# Antibody Fv mutants against a staphylococcal SA1788 family protein

The target is the SA1788 family PVL leukocidin-associated protein from Staphylococcus.

Target sequence: MTSKNKKRKYEKISQFESECLEKNGITKRLFYERVTRGWSREDAMTKPTKKRTSKSEEEKKLMTVNGIDDKTFRQRVYRKMDRKEAATRPKRRYNYKKD

Starting Fv, with heavy chain (HC) and light chain (LC) each numbered sequentially: VH: QVQLVQSGAEVKKPGASVKVSCKASGYTFTKYEINWVRQATGQGLEWMGWMNLNNIYTGYAQKFQGRVTMTRNTSISTAYMELSSLRSEDTAVYYCARSPGYEDDGDDIAMDVWGQGTTVTVSS VL: QSVLTQPPSVSAAPGQKVTISCSGSSSNIAGFDVYWYQQLPGTAPKLLIYSNDERPSGIPDRFSGSKSGTSATLGITGLQTGDEADYYCGTIDDSGDMEQVFGGGTKLTVL

Predicted complex (target, then binder):
Amino acid sequence: MTSKNKKRKYEKISQFESECLEKNGITKRLFYERVTRGWSREDAMTKPTKKRTSKSEEEKKLMTVNGIDDKTFRQRVYRKMDRKEAATRPKRRYNYKKD
Amino acid sequence: QVQLVQSGAEVKKPGASVKVSCKASGYTFTKYEINWVRQATGQGLEWMGWMNLNNIYTGYAQKFQGRVTMTRNTSISTAYMELSSLRSEDTAVYYCARSPGYEDDGDDIAMDVWGQGTTVTVSS
Amino acid sequence: QSVLTQPPSVSAAPGQKVTISCSGSSSNIAGFDVYWYQQLPGTAPKLLIYSNDERPSGIPDRFSGSKSGTSATLGITGLQTGDEADYYCGTIDDSGDMEQVFGGGTKLTVL
């Protein structure tokens, strides 16, 4: 646990923190998980959630047409591939332990 | 032979920076990503971040954001990880490890080739 | 504390079977591939399983992986003394910026 959060990691959520969590769409459960992982309380209540992996209706349609499953799309987003490309590029497998 | 060879052990004082190098051979360097993973003595693996060696995009673990910088020099097929504001908790073995690049290979992200590790000791 | 939970240790006799669990959440294992690494004493980790259940070339088929919901499992049959190692699961976590995360590791002892 980082020292910057140590004194507050067992404190209940303040009114200010509760309002911030609601504004940012972050659950109390996720907040405490983040603090336990060593995040500052400020980061824990402000950093965006998995909306970065949420798919638009257009992206869902492109994925269906191109045969791109949800896991493949999410891993492409992790790699910072353009999201339209991530929804359309043909799936390929890497051959681990190649010559 | 595909391999990653890292720079030698480092001893640093708290507050200093360390820059570890990772030289690739036996494959096309820029077609892969490089990850950095550390391991304190008797502890588990801890992912620090990755770099796409072609387009220089990076992703850093939240824990290291603001203290870690990953770079590369394509002319000598070498990746670097610099960690600043060192503290005793940063004492660990630091590994580089490659994973497939998305432009030419597959969608897989697992790390298949690892460097031998670089011991960094931070003590006062 | 690790994002992914593994038992700290497991043990079995040569020739027997063990399983190693990796427990995560909807922010990681449920939505992303799981991979496993073997770390023999004093060495760098080695890729053992990728894409939940695939083996790299050169990994014998007595190593297997599976995933269900928010959990993953590494199976090792025909246990050999050379399998004494630490084993780590890994995946992507998206509870914040996407990053790779590892389990805390499991020490396998062959008795």

Every structure and outcome here is a model prediction, not an experimental measurement.

## 1. LC Tyr50Glu

Is this edit an upgrade over the starting sequence?

Result: No, it is predicted to be a large downgrade. Framework residue LC Tyr50 rests against target Tyr96, and with glutamate there the Fv cannot be placed reliably. A charged side chain probably substitutes poorly for the aromatic ring. The start remains the parent sequence, the best design so far.

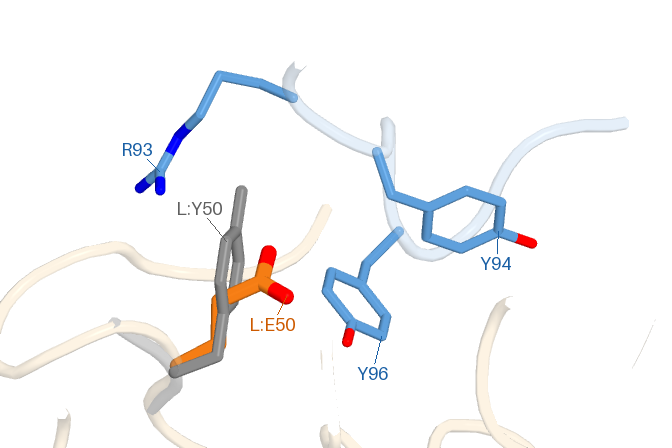
LC Tyr50Glu overlaid on the parent pose near target Arg93, Tyr94 and Tyr96, with the old side chain gray, the new orange and target residues blue. In every panel, a dashed line is a polar contact in that particular model; the text counts only contacts that most of the models share.

## 2. HC Pro100Lys + HC Asp107Gln

What is the verdict on this pair?

Result: Strongly detrimental, by prediction. In the parent's CDR-H3, Pro100 lies against target Tyr94 and Tyr96, while Asp107 forms a salt bridge with target Arg76. The mutant has no dependable pose. Making the loop more positive may suit this basic surface poorly, though either edit could be responsible.

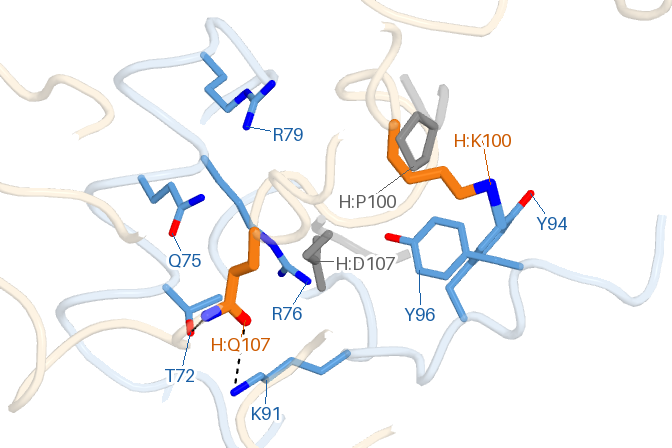
HC Pro100Lys + HC Asp107Gln near target Arg76, Arg79, Tyr94 and Tyr96.

## 3. HC Tyr57Lys + LC Asn52Asp

How would you characterise the binding outcome?

Result: Improved predicted binding. In CDR-H2, position 57 trades packing against target Lys80 for a hydrogen bond to its backbone. In CDR-L2, Asn52 has no lasting contact, whereas Asp52 forms a salt bridge with target Lys71. Either gain could explain the improvement, and both edits enter the parent sequence.

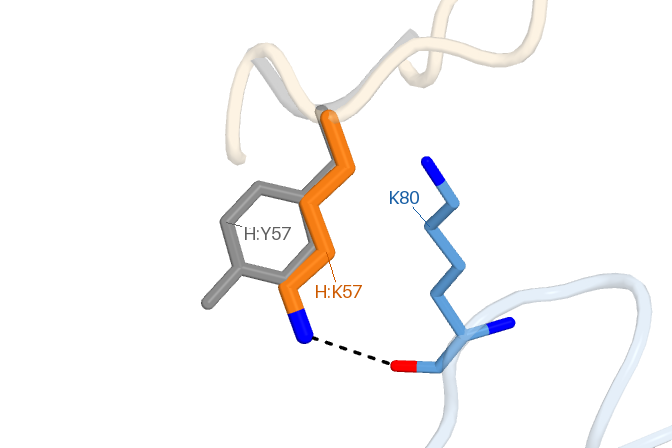
HC Tyr57Lys beside target Lys80.

## 4. HC Trp50Tyr + HC Pro100Val

What effect do these edits have on binding?

Result: Unfavourable; predicted binding suffers greatly. Trp50 in CDR-H2 spans target Tyr78, Arg79 and Lys80, and HC Pro100 hydrogen-bonds through its backbone to target Arg79. No convincing complex emerges for the mutant. A smaller ring, a loop loosened by losing proline, or both may be the cause.

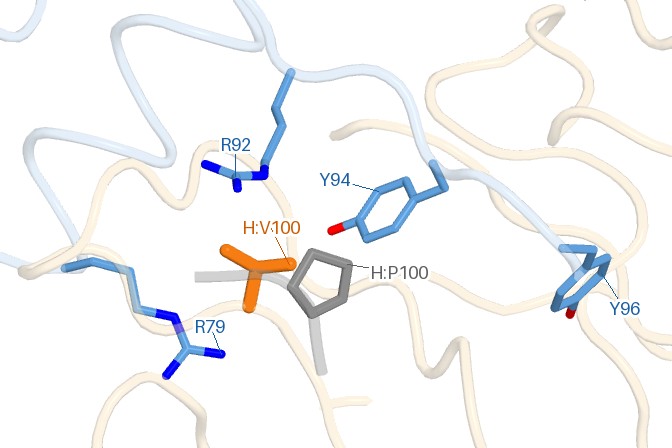
HC Pro100Val near target Arg79, Arg92, Tyr94 and Tyr96.

## 5. HC Tyr32Phe + HC Ile109Leu

What verdict would you give this mutant?

Result: Neutral; predicted binding is about flat. Phe32 in CDR-H1 still touches target Tyr94 but lacks the hydroxyl to hydrogen-bond with it. Leu109 in CDR-H3 retains packing against target Tyr78 and Arg79 and adds Gln75. These conservative edits seem tolerated together, but neither is carried forward.

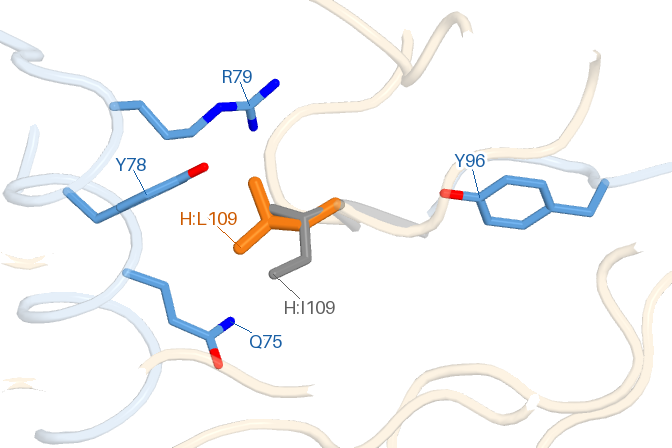
HC Ile109Leu among target Gln75, Tyr78, Arg79 and Tyr96.

## 6. HC Asp104Ser + LC Phe32Tyr

Is this pair an upgrade over the parent sequence?

Result: Yes, it is a predicted upgrade. CDR-H3 position 104 only grazes the target before and after. In CDR-L1, Tyr32 lies against target Arg74 and Gln75, as phenylalanine does. Target Arg74 gains a hydrogen bond to the LC Gly31 backbone but loses a salt bridge with LC Asp94, so the contacts offer no clear explanation. Both edits are kept.

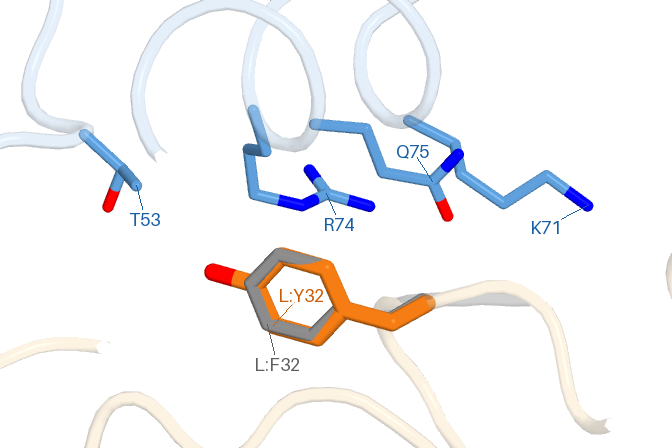
LC Phe32Tyr near target Lys71, Arg74 and Gln75.

## 7. HC Ser104Tyr + LC Tyr32Glu

What is the verdict on these edits?

Result: Strongly detrimental in the model. The mutant yields no trustworthy pose. Glutamate might seem a natural partner for target Arg74, but it removes the ring covering that residue and Gln75. The added bulk at HC 104 could also be to blame.

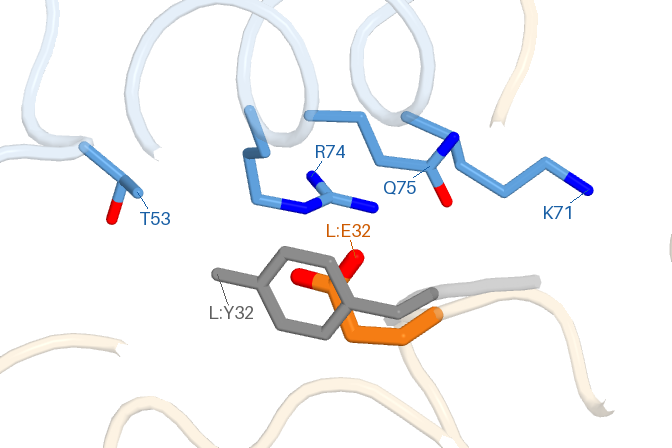
LC Tyr32Glu overlaid on the parent pose near target Arg74 and Gln75.

## 8. HC Ile109Gly + LC Gln100Val

How does binding fare in this mutant?

Result: Severely impaired predicted binding. Both parent residues press against target Tyr78, and Gln100 in CDR-L3 also hydrogen-bonds to it. The mutant's placement is uncertain. Glycine removes a side chain and valine cannot supply that hydrogen bond, so the target ring probably loses much of its support.

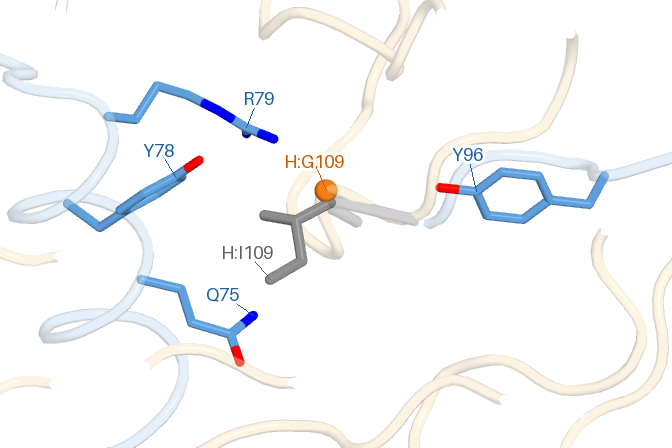
HC Ile109Gly overlaid on the parent pose near target Gln75, Tyr78 and Arg79.

## 9. HC Tyr102His + LC Tyr32Gly

How would you characterise the effect on binding?

Result: Unfavourable; modelled binding suffers badly. Tyr102 in CDR-H3 covers target Arg79, Met81 and Arg89, while LC Tyr32 covers target Arg74 and Gln75. With one ring shrunk and the other removed, no reliable pose is found, plausibly because packing is lost at one or both sites.

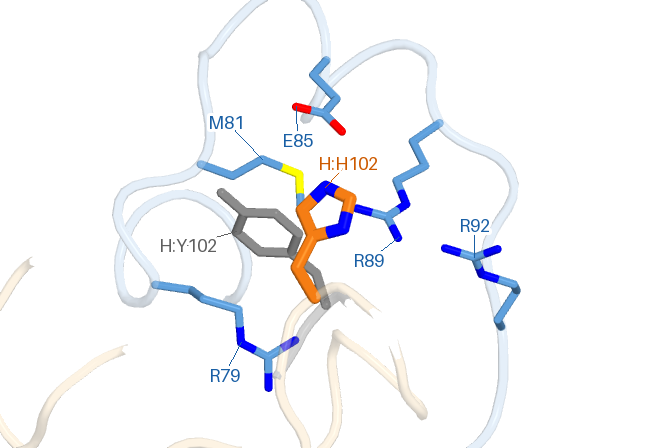
HC Tyr102His overlaid on the parent pose near target Arg79, Met81 and Arg89.

## 10. HC Trp50Gln + LC Tyr50Trp

What verdict would you give this pair?

Result: Unfavourable; predicted binding goes far down. Glutamine removes the broad ring facing target Tyr78 through Lys80, and tryptophan enlarges the ring beside target Tyr96. Lost packing and crowding are both possible, but the mutant's pose is too uncertain to tell.

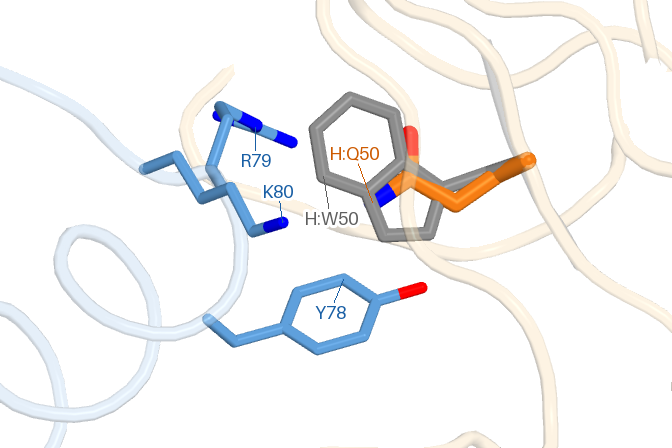
HC Trp50Gln overlaid on the parent pose near target Tyr78, Arg79 and Lys80.

## 11. HC Glu33Tyr + HC Asp108Ile

Is this mutant an upgrade over the parent sequence?

Result: No, it is a large predicted downgrade. CDR-H1 position 33 exchanges its salt bridge with target Arg79 for packing alone. In CDR-H3, Ile108 still touches target Tyr94 but loses aspartate's hydrogen bond to that residue's backbone and its contact with Tyr96. Packing apparently cannot replace one or both carboxylates.

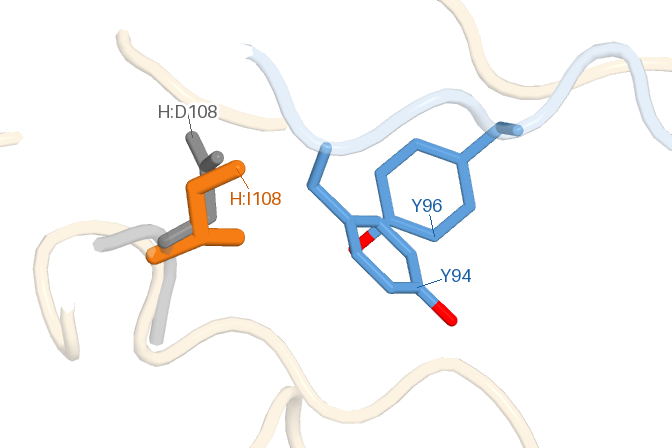
HC Asp108Ile near target Tyr94 and Tyr96, with the parent overlaid on the mutant pose.

## 12. HC Asp105Leu

What is the verdict on this edit?

Result: Beneficial, by prediction. In CDR-H3, Asp105 packs against target Arg92 and forms a salt bridge with it. Leu105 instead leans on target Tyr94 and hydrogen-bonds to Arg92 through its own backbone. HC Ser104, Asp107 and Asp112 also gain hydrogen bonds, suggesting that a better-seated loop outweighs the lost charge pair. The edit joins the parent sequence.

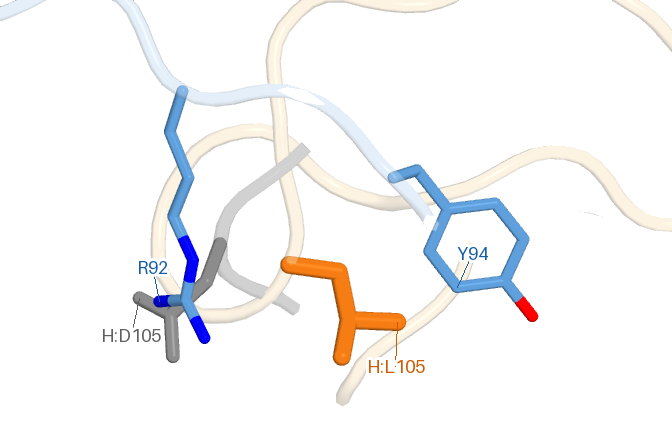
HC Asp105Leu near target Arg92 and Tyr94, with the parent overlaid on the mutant pose.

## 13. HC Ala110Ile

How would you characterise this binding outcome?

Result: Impaired predicted binding. Ala110 in CDR-H3 sits against target Tyr96 and holds it with a backbone hydrogen bond. Isoleucine also reaches target Tyr94, but that bond disappears, and HC Pro100 and Asp108 lose their packing against Tyr96. The larger side chain probably disturbs a snug fit.

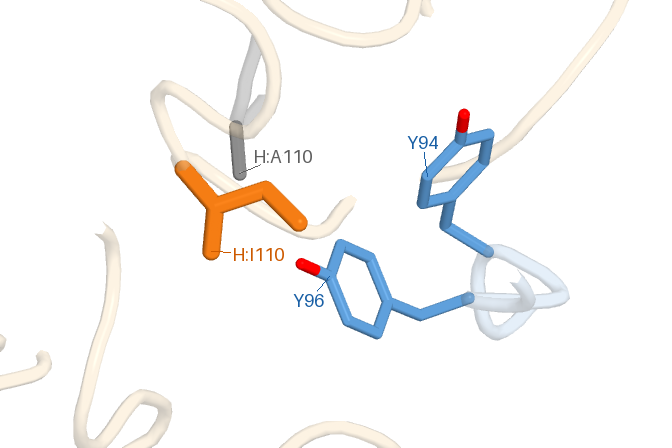
HC Ala110Ile beside target Tyr94 and Tyr96.

## 14. HC Asp107Thr + LC Ser95Gly

What effect does this pair have on binding?

Result: Unfavourable; computed binding suffers greatly. HC Asp107 pairs with target Arg76 and hydrogen-bonds to Arg79 and Arg92, whereas threonine merely rests on target Thr72. In CDR-L3, glycine gives up serine's hydrogen bonds to target Arg34 and Arg37. Either set of lost polar contacts could explain the drop.

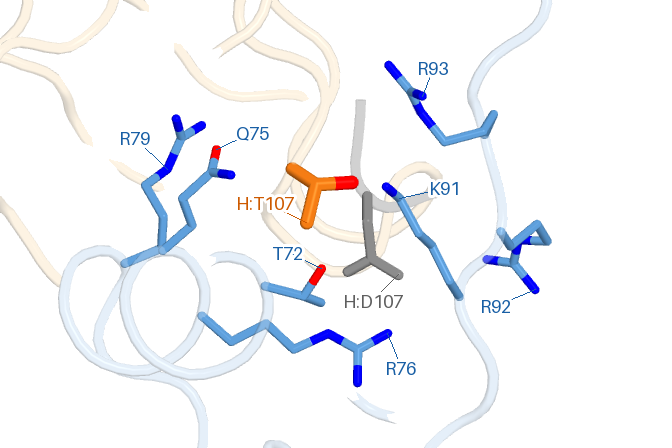
HC Asp107Thr near target Thr72, Arg76, Arg79 and Arg92.

## 15. LC Ile92Tyr + LC Glu99Ile

What verdict would you give these edits?

Result: Unfavourable; expected binding falls steeply. Both positions lie in CDR-L3. Tyr92 keeps isoleucine's contact with target Gln75 but loses Tyr78, and Ile99 forfeits glutamate's salt bridge with target Arg37 without finding another partner. Poorer fit and lost charge may both contribute.

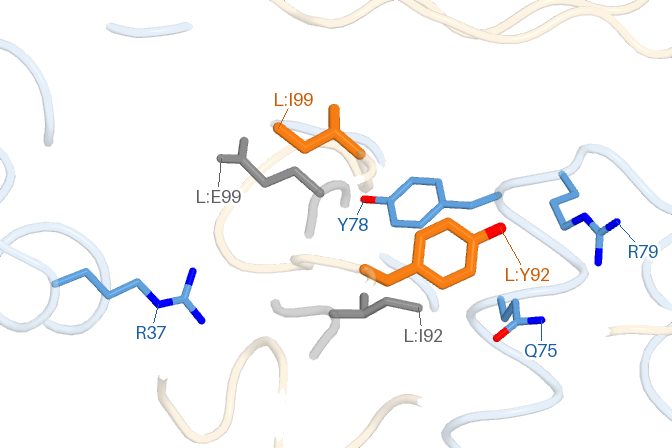
LC Ile92Tyr + LC Glu99Ile near target Arg37, Gln75 and Tyr78.

## 16. HC Trp50Met + HC Leu105Phe

Are these edits an upgrade over the parent sequence?

Result: No, they are predicted to be a large downgrade. HC Met50 reaches only target Arg79, losing tryptophan's contacts with Tyr78 and Lys80. HC Phe105 stays against target Tyr94 but drops the backbone hydrogen bond to Arg92. Both losses may matter, and neither edit is kept.

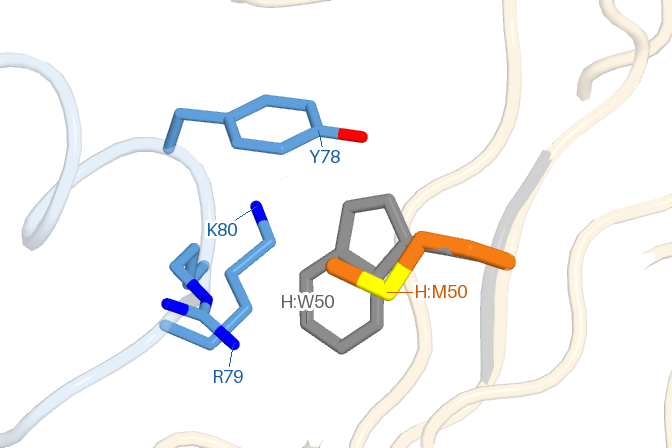
HC Trp50Met near target Tyr78, Arg79 and Lys80, with the parent overlaid on the mutant pose.

## What this target wants from a binder

The best design is mutant 12, predicted to bind far better than the start. It carries HC Tyr57Lys + HC Asp104Ser + HC Asp105Leu + LC Phe32Tyr + LC Asn52Asp.

Final sequence: VH: QVQLVQSGAEVKKPGASVKVSCKASGYTFTKYEINWVRQATGQGLEWMGWMNLNNIKTGYAQKFQGRVTMTRNTSISTAYMELSSLRSEDTAVYYCARSPGYESLGDDIAMDVWGQGTTVTVSS VL: QSVLTQPPSVSAAPGQKVTISCSGSSSNIAGYDVYWYQQLPGTAPKLLIYSDDERPSGIPDRFSGSKSGTSATLGITGLQTGDEADYYCGTIDDSGDMEQVFGGGTKLTVL

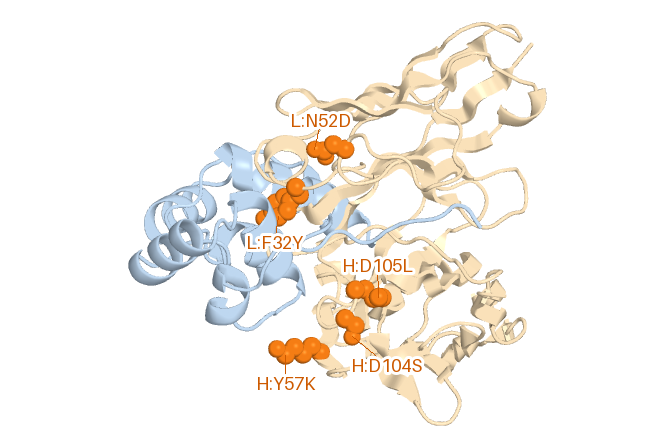
The final complex, with the target pale blue, the binder pale orange and side chains that differ from the start as orange spheres.

The predictions favour close packing around three target tyrosines. Target Tyr78 is met by the broad ring of HC Trp50, aliphatic LC Ile92 and hydrogen-bonding LC Gln100. Target Tyr94 and Tyr96 suit a rigid proline at HC 100, leucine at HC 105, a small side chain at HC 110 and tyrosine at LC 50. Tyrosines at HC 102 and LC 32 cover neighbouring surfaces.

They also favour well-placed acids: HC Glu33 for target Arg79, HC Asp107 for target Arg76, HC Asp108 for the target Tyr94 backbone, LC Asp52 for target Lys71 and LC Glu99 for target Arg37.

Only LC 50, HC 105 and HC 110 are tested alone, so the other preferences are inferred from paired edits and contacts. Within that limit, the predictions argue against shrinking the interface rings, removing those acids, crowding HC 110, or swapping a packed aromatic for glutamate simply because the target is basic.